The target is the cryptic POLO box 1 (CPB1) domain of human serine/threonine-protein kinase PLK4.

Target sequence: TLRSITSPLVAHRLKPIRQKTKKAVVSILDSEEVCVELVKEYASQEYVKEVLQISSDGNTITIYYPNGGRGFPLADRPPSPTDNISRYSFDNLPEKYWRKYQYASRFVQLVRSK

Starting antibody Fv, with heavy (HC) and light (LC) chains each numbered sequentially: VH: EVQLVQSGAEVKKPGSSVKVSCKASGGLSRMEVISWVRQAPGQGLEWMGGINFLNGKTNYAQKFQGRVTITADESTSTAYMELSSLRSEDTAVYYCARSDALDFLLDIWGQGTLVTVSS VL: NFMLTQPHSVSESPGKTVTISCTRSSGNILFDGAYWYQQRPGSAPTTVIYRGDKRPSGVPDRFSGSIDSSSNSASLTISGLKTEDEADYYCQSVDFSRRIYVFGGGTKLTVL

In silico complex, binder last:
Amino acid sequence: TLRSITSPLVAHRLKPIRQKTKKAVVSILDSEEVCVELVKEYASQEYVKEVLQISSDGNTITIYYPNGGRGFPLADRPPSPTDNISRYSFDNLPEKYWRKYQYASRFVQLVRSK
Amino acid sequence: EVQLVQSGAEVKKPGSSVKVSCKASGGLSRMEVISWVRQAPGQGLEWMGGINFLNGKTNYAQKFQGRVTITADESTSTAYMELSSLRSEDTAVYYCARSDALDFLLDIWGQGTLVTVSS
Amino acid sequence: NFMLTQPHSVSESPGKTVTISCTRSSGNILFDGAYWYQQRPGSAPTTVIYRGDKRPSGVPDRFSGSIDSSSNSASLTISGLKTEDEADYYCQSVDFSRRIYVFGGGTKLTVL
Repeated sequence: TLRSITSPLVAHRLKPIRQKTKKAVVSILDSEEVCVELVKEYASQEYVKEVLQISSDGNTITIYYPNGGRGFPLADRPPSPTDNISRYSFDNLPEKYWRKYQYASRFVQLVRSK
Repeated sequence: EVQLVQSGAEVKKPGSSVKVSCKASGGLSRMEVISWVRQAPGQGLEWMGGINFLNGKTNYAQKFQGRVTITADESTSTAYMELSSLRSEDTAVYYCARSDALDFLLDIWGQGTLVTVSS
Repeated sequence: NFMLTQPHSVSESPGKTVTISCTRSSGNILFDGAYWYQQRPGSAPTTVIYRGDKRPSGVPDRFSGSIDSSSNSASLTISGLKTEDEADYYCQSVDFSRRIYVFGGGTKLTVL
């Protein structure tokens, strides 16, 4: 399970923050949820292609693909979820998302150590 | 495209210090780490330390703690490594390399700076 | 901190397959990840495998990587060996909580 590479993240009481990395935008939202927006570039414009939104206790993961998978232009906040979302518990997260969750968990740990 | 361009080769006497620079020509984001890695002739790669551009925090390998100082100038996207109390065994090529603060792949390397320590 | 142990050298004939091991002495290599670099004489290292099993663009698919969590080890496998694969290979892992990077001692691959 995902527990083989991390424990549930805990984002309680962390200040909102949004940071661009090489491959993603990682953020802690006003709701204390943690968000990973996976970004691709087309024609000199960046688009959000996949979003993982993780509850503040780390146990609920919502995943969606903006604009039917075509992507949504990168902005100052994550695209709103629409139809066709997937929601998983920590213990039932499919393996293809494990490293993306770990990336979010590492971000939370980095923010707490500041 | 980011390139890491390092300062030129140096010849130093034992007991002195050396400061090597590493400029990121395409800039660096705040979520990046610049690491310093050395390689003595015929020897393996040895991580010395790194600096996180988000918060300026440095981390050092225990072997170099107390002798190495890593700094950065965010405005010029340049990192520096200073190694003090040089000995002949510090003769090596010194590389800088970039990673993501959340993923530890050293995906871009500088060209290397040869530092020779001899009497 | 932990150590990463690699064989000092390996050799094999062109067209054959070689596997280079990397064993981590403590902690959890699956948690922290494993990375593989190729270095030819006079050049900086270049990536051949990241996150245990991923290839960067431009790295041939005859390079593959794996992690064995039961032995706390990573492996680099090169199939269809070519003379151009002759190089030094380094594994790397990290202690994320301490932000400490560690390299293995390196493996010299000779293609006979």

Nothing here was measured: all structures and binding effects are computational predictions.

## Variant 1: HC 31 and 54

The changes were HC Met31 to Trp and HC Leu54 to Met. The methionine had rested against target Gln19, Thr21, Phe107 and Leu110, and the leucine against Gln19 and Leu110. My read: probably a large loss in affinity. HC Trp31 hydrogen-bonded to target Gln19 but left Thr21, while HC Met54 only grazed the surface. Either change could have been responsible.

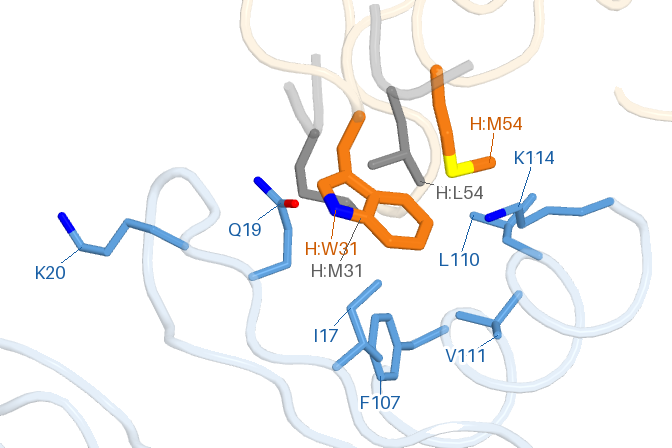
HC Met31 to Trp and HC Leu54 to Met, with old side chains gray, new ones orange, and target residues, including Gln19, Phe107 and Leu110, blue. The close-ups each come from a single predicted structure, whose polar contacts are dashed; the description keeps to bonds found in a majority of the models.

## Variant 2: LC 30 and 32

LC Leu30 to Gln came with LC Asp32 to Tyr. The leucine had touched target Ile5 and made a backbone hydrogen bond to Arg99; the aspartate had brushed target Arg106. This set fell far short of the baseline in predicted binding. LC Gln30 traded both contacts for target Ser4, and LC Tyr32 added little, suggesting poorer nonpolar packing.

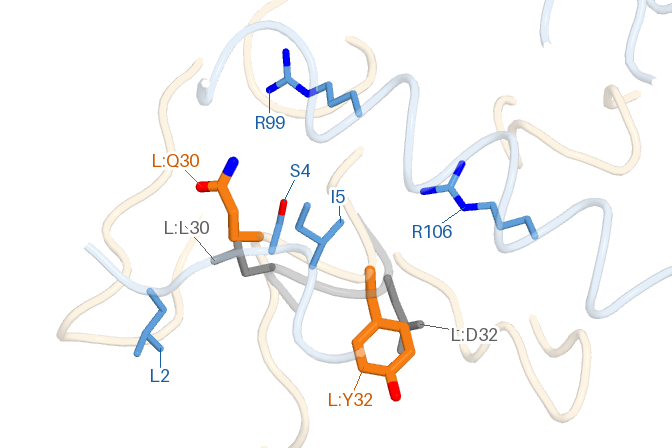
LC Leu30 to Gln and LC Asp32 to Tyr, with target Ser4, Ile5, Arg99 and Arg106.

## Variant 3: HC 31

HC Met31 to His altered only the residue spanning target Gln19, Thr21, Phe107 and Leu110. Against the baseline, it likely lost heavily on binding. Histidine hydrogen-bonded to the target's Lys20 backbone but kept only Thr21 among the old partners. A polar ring probably suited this greasy patch less than flexible methionine.

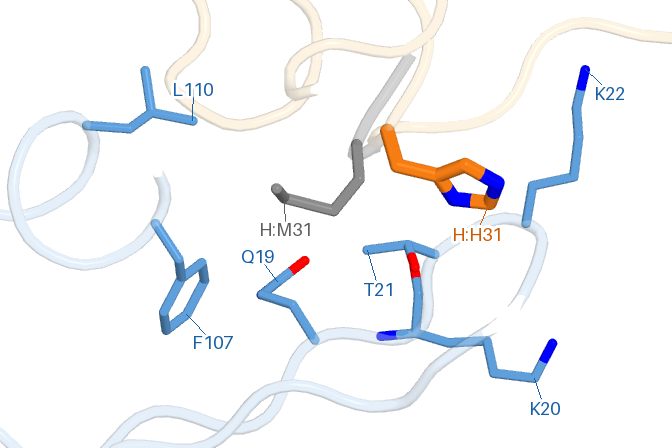
HC Met31 to His, with target Lys20, Thr21, Phe107 and Leu110.

## Variant 4: HC 30 and LC 31

HC Arg30 to Lys accompanied LC Phe31 to Pro. The arginine had skimmed target Gln19. The phenylalanine had contacted target Ile5 and Thr6, with backbone hydrogen bonds to Gln102 and Arg106. Predicted binding dropped sharply. LC Pro31 touched only target Leu2. Proline restricts the backbone and lacks an amide hydrogen, so I suspect it distorted the loop.

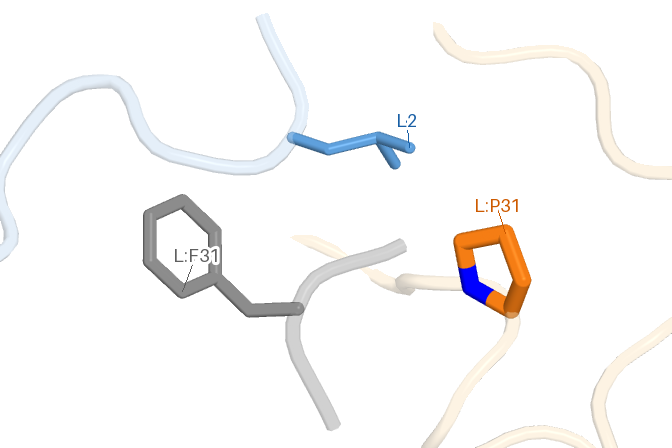
LC Phe31 to Pro beside target Leu2, with the old binder overlaid on the new pose.

## Variant 5: LC 96

LC Phe96 to Asp replaced a ring lying against target Arg106 and Gln109. The resulting binder was predicted to match the baseline. Aspartate formed a salt bridge with target Arg106 and a hydrogen bond to Gln102, perhaps offsetting the loss of LC Phe31's backbone bonds to both.

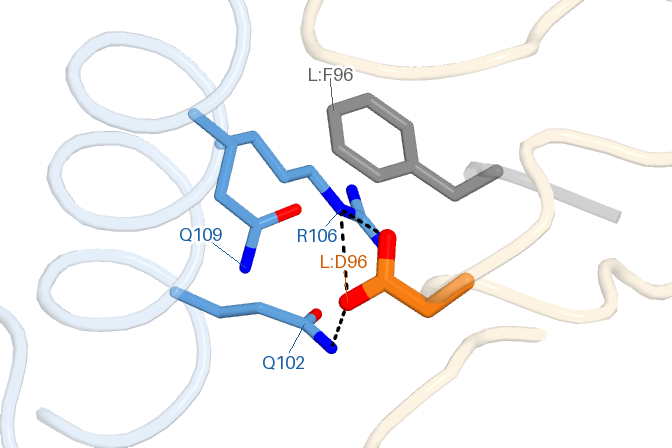
LC Phe96 to Asp, with target Gln102, Arg106 and Gln109.

## Variant 6: HC 52 and 102

HC Asn52 to Trp was paired with HC Leu102 to Phe. The asparagine had scarcely reached target Leu110, whereas the leucine had nestled among target Val26, Tyr103, Arg106, Phe107 and Leu110. This binder likely ranked far below the baseline. No reliable pose emerged; either larger ring may have crowded the interface.

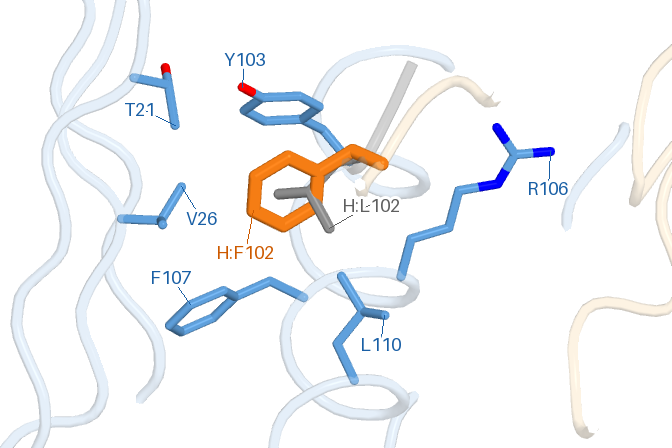
HC Leu102 to Phe, with target Val26, Tyr103, Phe107 and Leu110.

## Variant 7: LC 99

LC Arg99 to Gly removed glancing contacts with target Gln109, Leu110 and Ser113. I read this as a probable loss in affinity. Glycine made no lasting contact, and the backbone bonds from HC Leu102 and LC Phe31 to target Arg106 disappeared. In this background, the arginine may have helped position neighbouring loops.

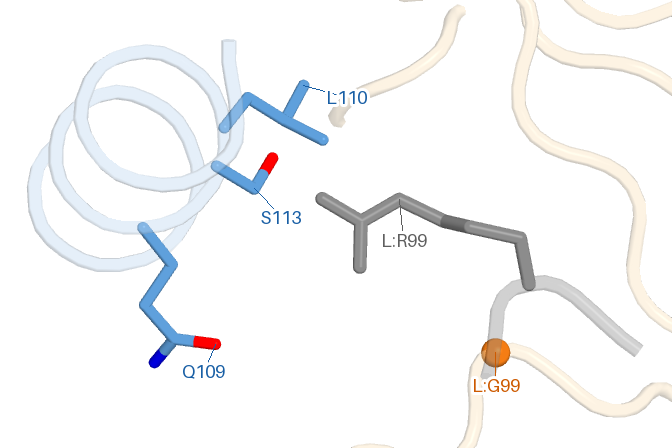
LC Arg99 to Gly, with target Gln109, Leu110 and Ser113.

## Variant 8: HC 102 and 107

HC Leu102 to Phe joined HC Asp107 to Val. The leucine had filled the pocket around target Val26 and Phe107, and the aspartate had salt-bridged target Lys22. The pair's computed standing was far below the baseline, with no dependable pose. Pocket crowding and a lost charge pair were both plausible causes.

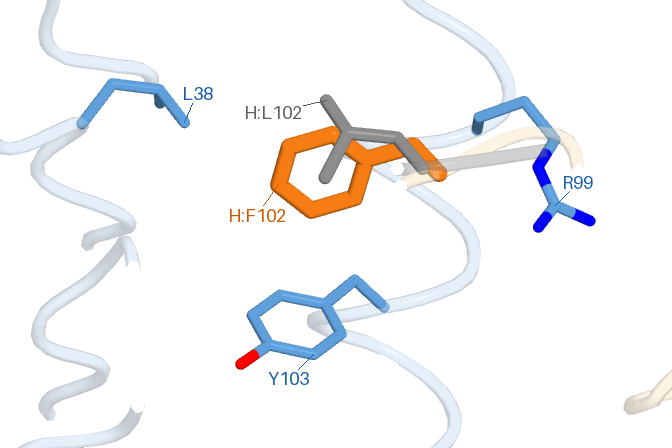
HC Leu102 to Phe near target Leu38, Arg99 and Tyr103, with the old binder overlaid on the new pose.

## Variant 9: LC 31

LC Phe31 to Ser removed the ring touching target Ile5 and Thr6. It likely tied with the baseline on binding. Serine hydrogen-bonded to the target's Ser4 backbone and kept its own backbone bonds to target Gln102 and Arg106, suggesting that the main chain mattered more than the ring.

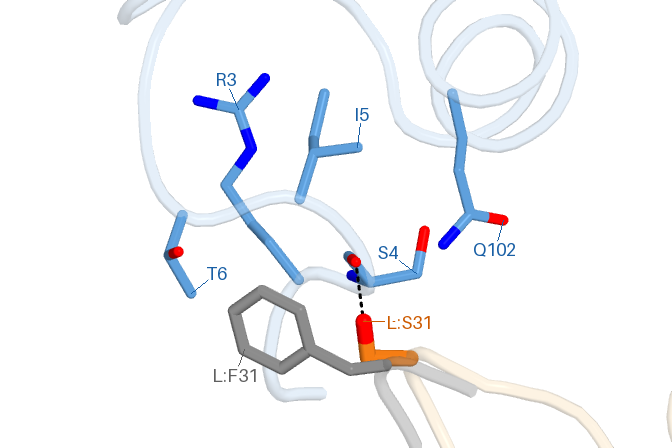
LC Phe31 to Ser, with target Ser4, Ile5, Thr6 and Gln102.

## Variant 10: LC 31 and 95

LC Phe31 to Arg replaced the same ring by target Ile5 and Thr6, while LC Asp95 to Glu altered a position without stable contact. Predicted binding stayed level. LC Arg31 leaned on target Ile5 and hydrogen-bonded to its backbone. The bonds to target Gln102 and Arg106 survived, probably explaining the tolerance.

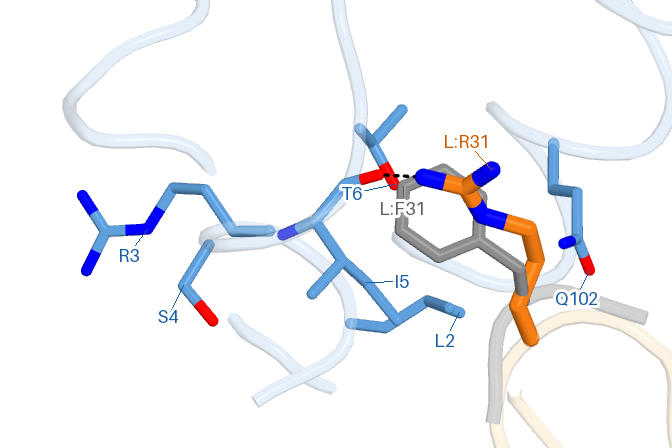
LC Phe31 to Arg, with target Ile5, Thr6 and Gln102.

## Variant 11: HC 29, 31, 54 and LC 96

This combined HC Ser29 to Thr, HC Met31 to Gln, HC Leu54 to His and LC Phe96 to Thr. The serine had grazed target Lys20, methionine and leucine had shared target Gln19 and Leu110, and phenylalanine had met target Arg106 and Gln109. The binder was predicted to trail the baseline badly. It docked differently, with HC Gln31 against target Glu33 and Ser55. Losing several hydrophobic side chains probably undermined the original site.

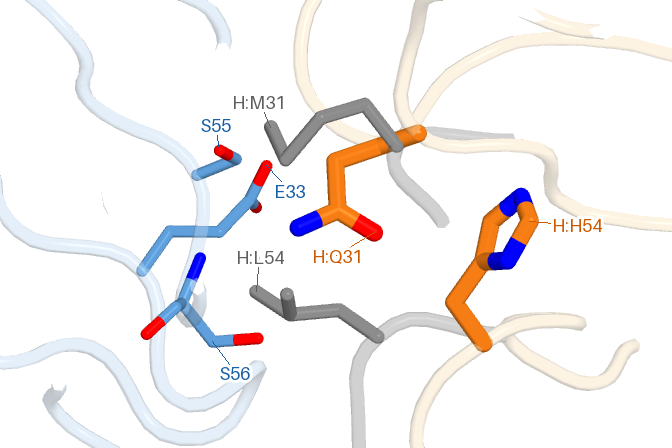
HC Met31 to Gln and HC Leu54 to His near target Glu33, Ser55 and Ser56, with the old binder overlaid on the new pose.

## Variant 12: HC 28, 52, 57 and LC 31

The changes were HC Leu28 to Phe, HC Asn52 to Thr, HC Lys57 to Arg and LC Phe31 to Lys. HC Asn52 had brushed target Leu110 and LC Phe31 had covered target Ile5 and Thr6; the others had no persistent contact. This binder likely ranked above the baseline, and replaced it.

HC Arg57 hydrogen-bonded to the target's Ser113 backbone, while LC Lys31 retained target Ile5 and the backbone bonds. The added hydrogen bond may have helped, but no change was isolated.

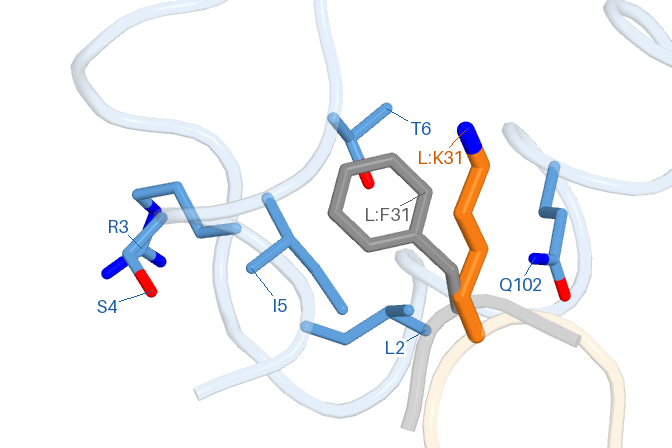
LC Phe31 to Lys, with target Ile5, Thr6 and Gln102.

## Variant 13: HC 57 and LC 99

HC Arg57 to Lys and LC Arg99 to Gly removed, respectively, the bond to target Ser113 and a faint contact with target Leu110. My read: probably no real difference in affinity. HC Lys57 settled against target Lys114, and the glycine stayed clear. Neither arginine looked essential here, though the contacts did not explain why glycine was tolerated better than in variant 7.

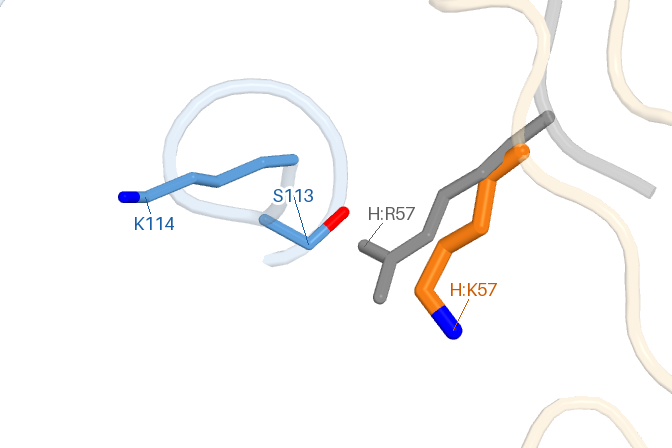
HC Arg57 to Lys, with target Ser113 and Lys114.

## Variant 14: HC 98, 102 and LC 30, 31

This combined HC Arg98 to Glu, HC Leu102 to Trp, LC Leu30 to Val and LC Lys31 to Glu. HC Arg98 had sat near the like-charged target Lys22, HC Leu102 in its pocket, and both LC residues against target Ile5. The set greatly underperformed the baseline in prediction and gave no trustworthy pose. I suspect an overfilled pocket, although the charge reversals could also have contributed.

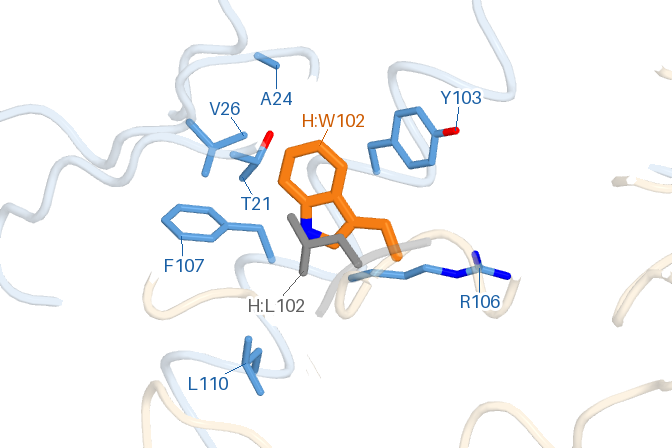
HC Leu102 to Trp, with target Val26, Tyr103, Phe107 and Leu110.

## Variant 15: HC 30 and 53

HC Arg30 to Lys came with HC Phe53 to Leu. The arginine had lain against target Gln19; the phenylalanine had no regular partner. The pair likely won narrowly on binding and became the baseline. HC Lys30 only skimmed target Gln19, HC Leu53 stayed clear, and HC Arg57 lost its hydrogen bond, so the contacts left the gain unexplained.

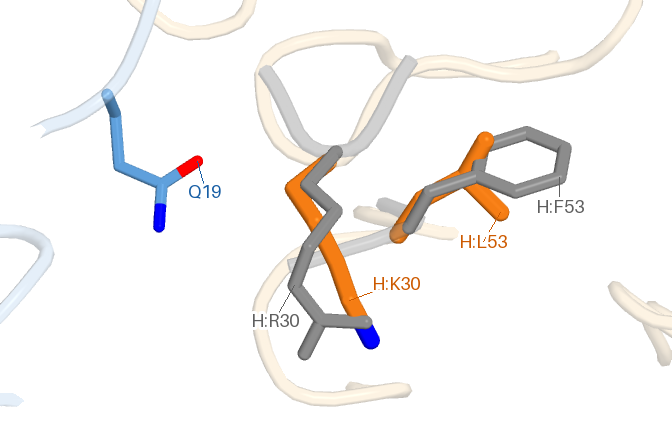
HC Arg30 to Lys and HC Phe53 to Leu, with target Gln19.

## Variant 16: LC 28

LC Asn28 to Ser shortened a side chain resting on target Ile5. Modelled binding held steady. Serine hardly reached that residue, but HC Arg57 regained its bond to target Ser113 and LC Arg99 met target Leu110, possibly compensating.

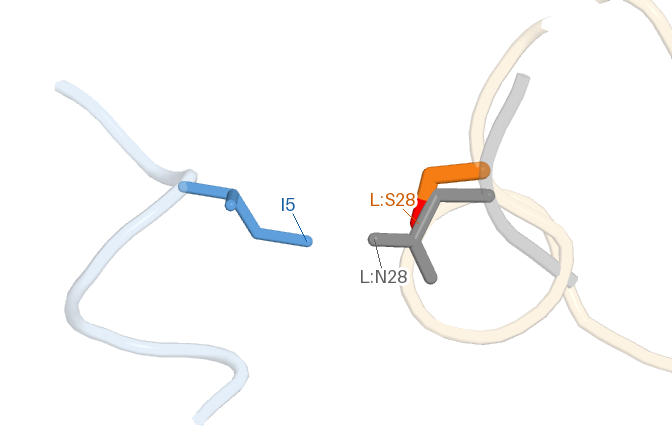
LC Asn28 to Ser, with target Ile5.

## Variant 17: HC 33

HC Val33 to Thr altered a residue with no sustained target contact. The binder was expected to match the baseline. Threonine also stayed off the target, and its similar shape probably made the swap easy. Contacts gained and lost elsewhere apparently balanced.

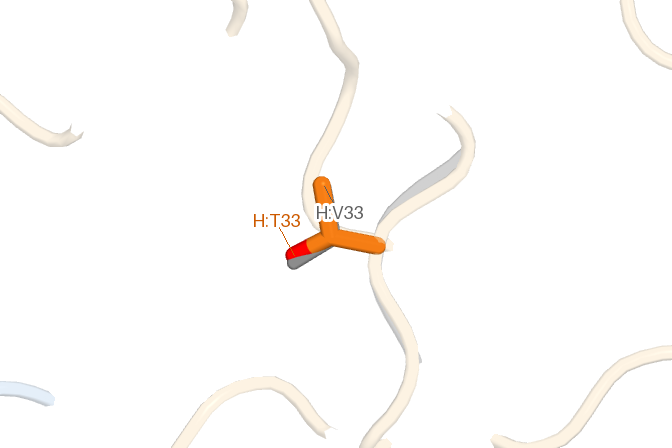
HC Val33 to Thr, with no target residue close enough to show.

## Variant 18: LC 94

LC Val94 to Gly removed a side chain that had no consistent target partner. This binder likely ranked slightly above the baseline and was carried forward. Glycine made no contact either, but HC Arg57 recovered its bond to target Ser113. That bond also returned in the tied variants 16 and 17, so it hardly explained the gain.

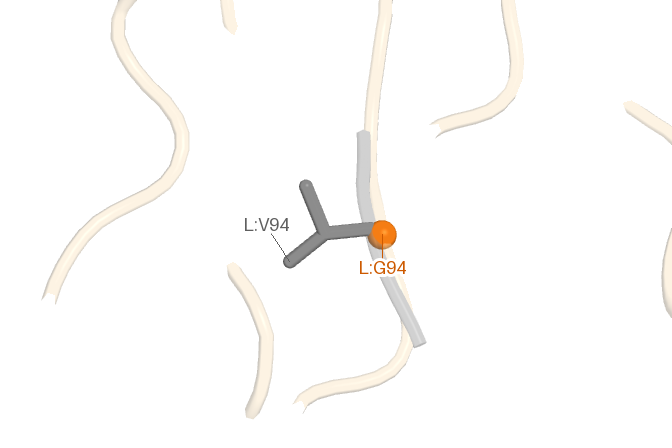
LC Val94 to Gly, with no target residue near enough to draw.

## Variant 19: LC 31 and 96

LC Lys31 to Trp accompanied LC Phe96 to Trp. The lysine had touched target Ile5, and the phenylalanine target Arg106 and Gln109. Against the baseline, binding was likely a tie. LC Trp31 spread over target Leu2, Ile5, Thr6 and Gln102 with its backbone bonds intact, and LC Trp96 hydrogen-bonded to target Gln109. HC Leu102 lost touch with target Val26, perhaps cancelling any benefit.

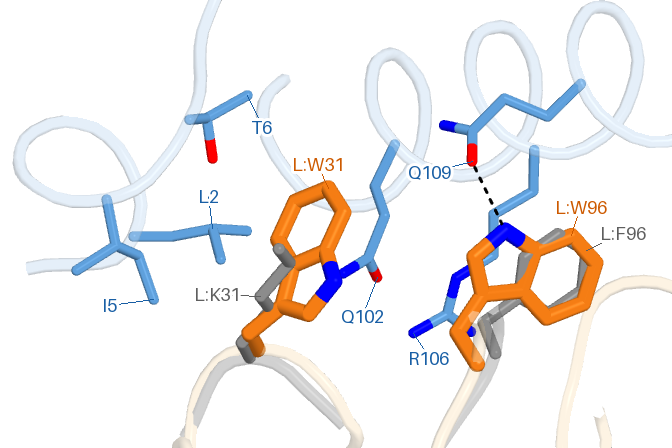
LC Lys31 to Trp and LC Phe96 to Trp, with target Ile5, Gln102, Arg106 and Gln109.

## What the predictions favor

Variant 18 was the best overall, with far better predicted binding than the start. It carried the changes from variants 12, 15 and 18.

Final sequence: VH: EVQLVQSGAEVKKPGSSVKVSCKASGGFSKMEVISWVRQAPGQGLEWMGGITLLNGRTNYAQKFQGRVTITADESTSTAYMELSSLRSEDTAVYYCARSDALDFLLDIWGQGTLVTVSS VL: NFMLTQPHSVSESPGKTVTISCTRSSGNILKDGAYWYQQRPGSAPTTVIYRGDKRPSGVPDRFSGSIDSSSNSASLTISGLKTEDEADYYCQSGDFSRRIYVFGGGTKLTVL

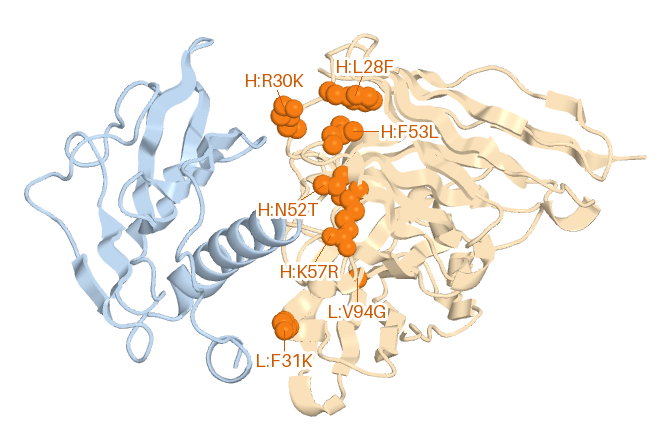
The final complex, with the target pale blue, the binder pale orange and side chains that differ from the start as orange spheres.

The predictions favor a hydrophobic centre built from medium-sized side chains: HC Leu102 among target Val26, Tyr103, Arg106, Phe107 and Leu110, with HC Met31 and HC Leu54 covering target Gln19 and Leu110. Around it, the best design kept HC Asp100 hydrogen-bonded to target Tyr103 and HC Asp107 paired with target Lys22.

At LC 31, they favor a backbone able to reach target Gln102 and Arg106, which Phe, Ser, Arg, Lys and Trp all allowed. LC 96 could meet target Arg106 with either an aromatic ring or aspartate.

They argue against histidine at HC 31 and, on evidence from combined changes only, against aromatics at HC 102, other bulky or polar replacements in the centre, and proline at LC 31. The predicted gains all came from leaving that centre intact and adjusting its surroundings.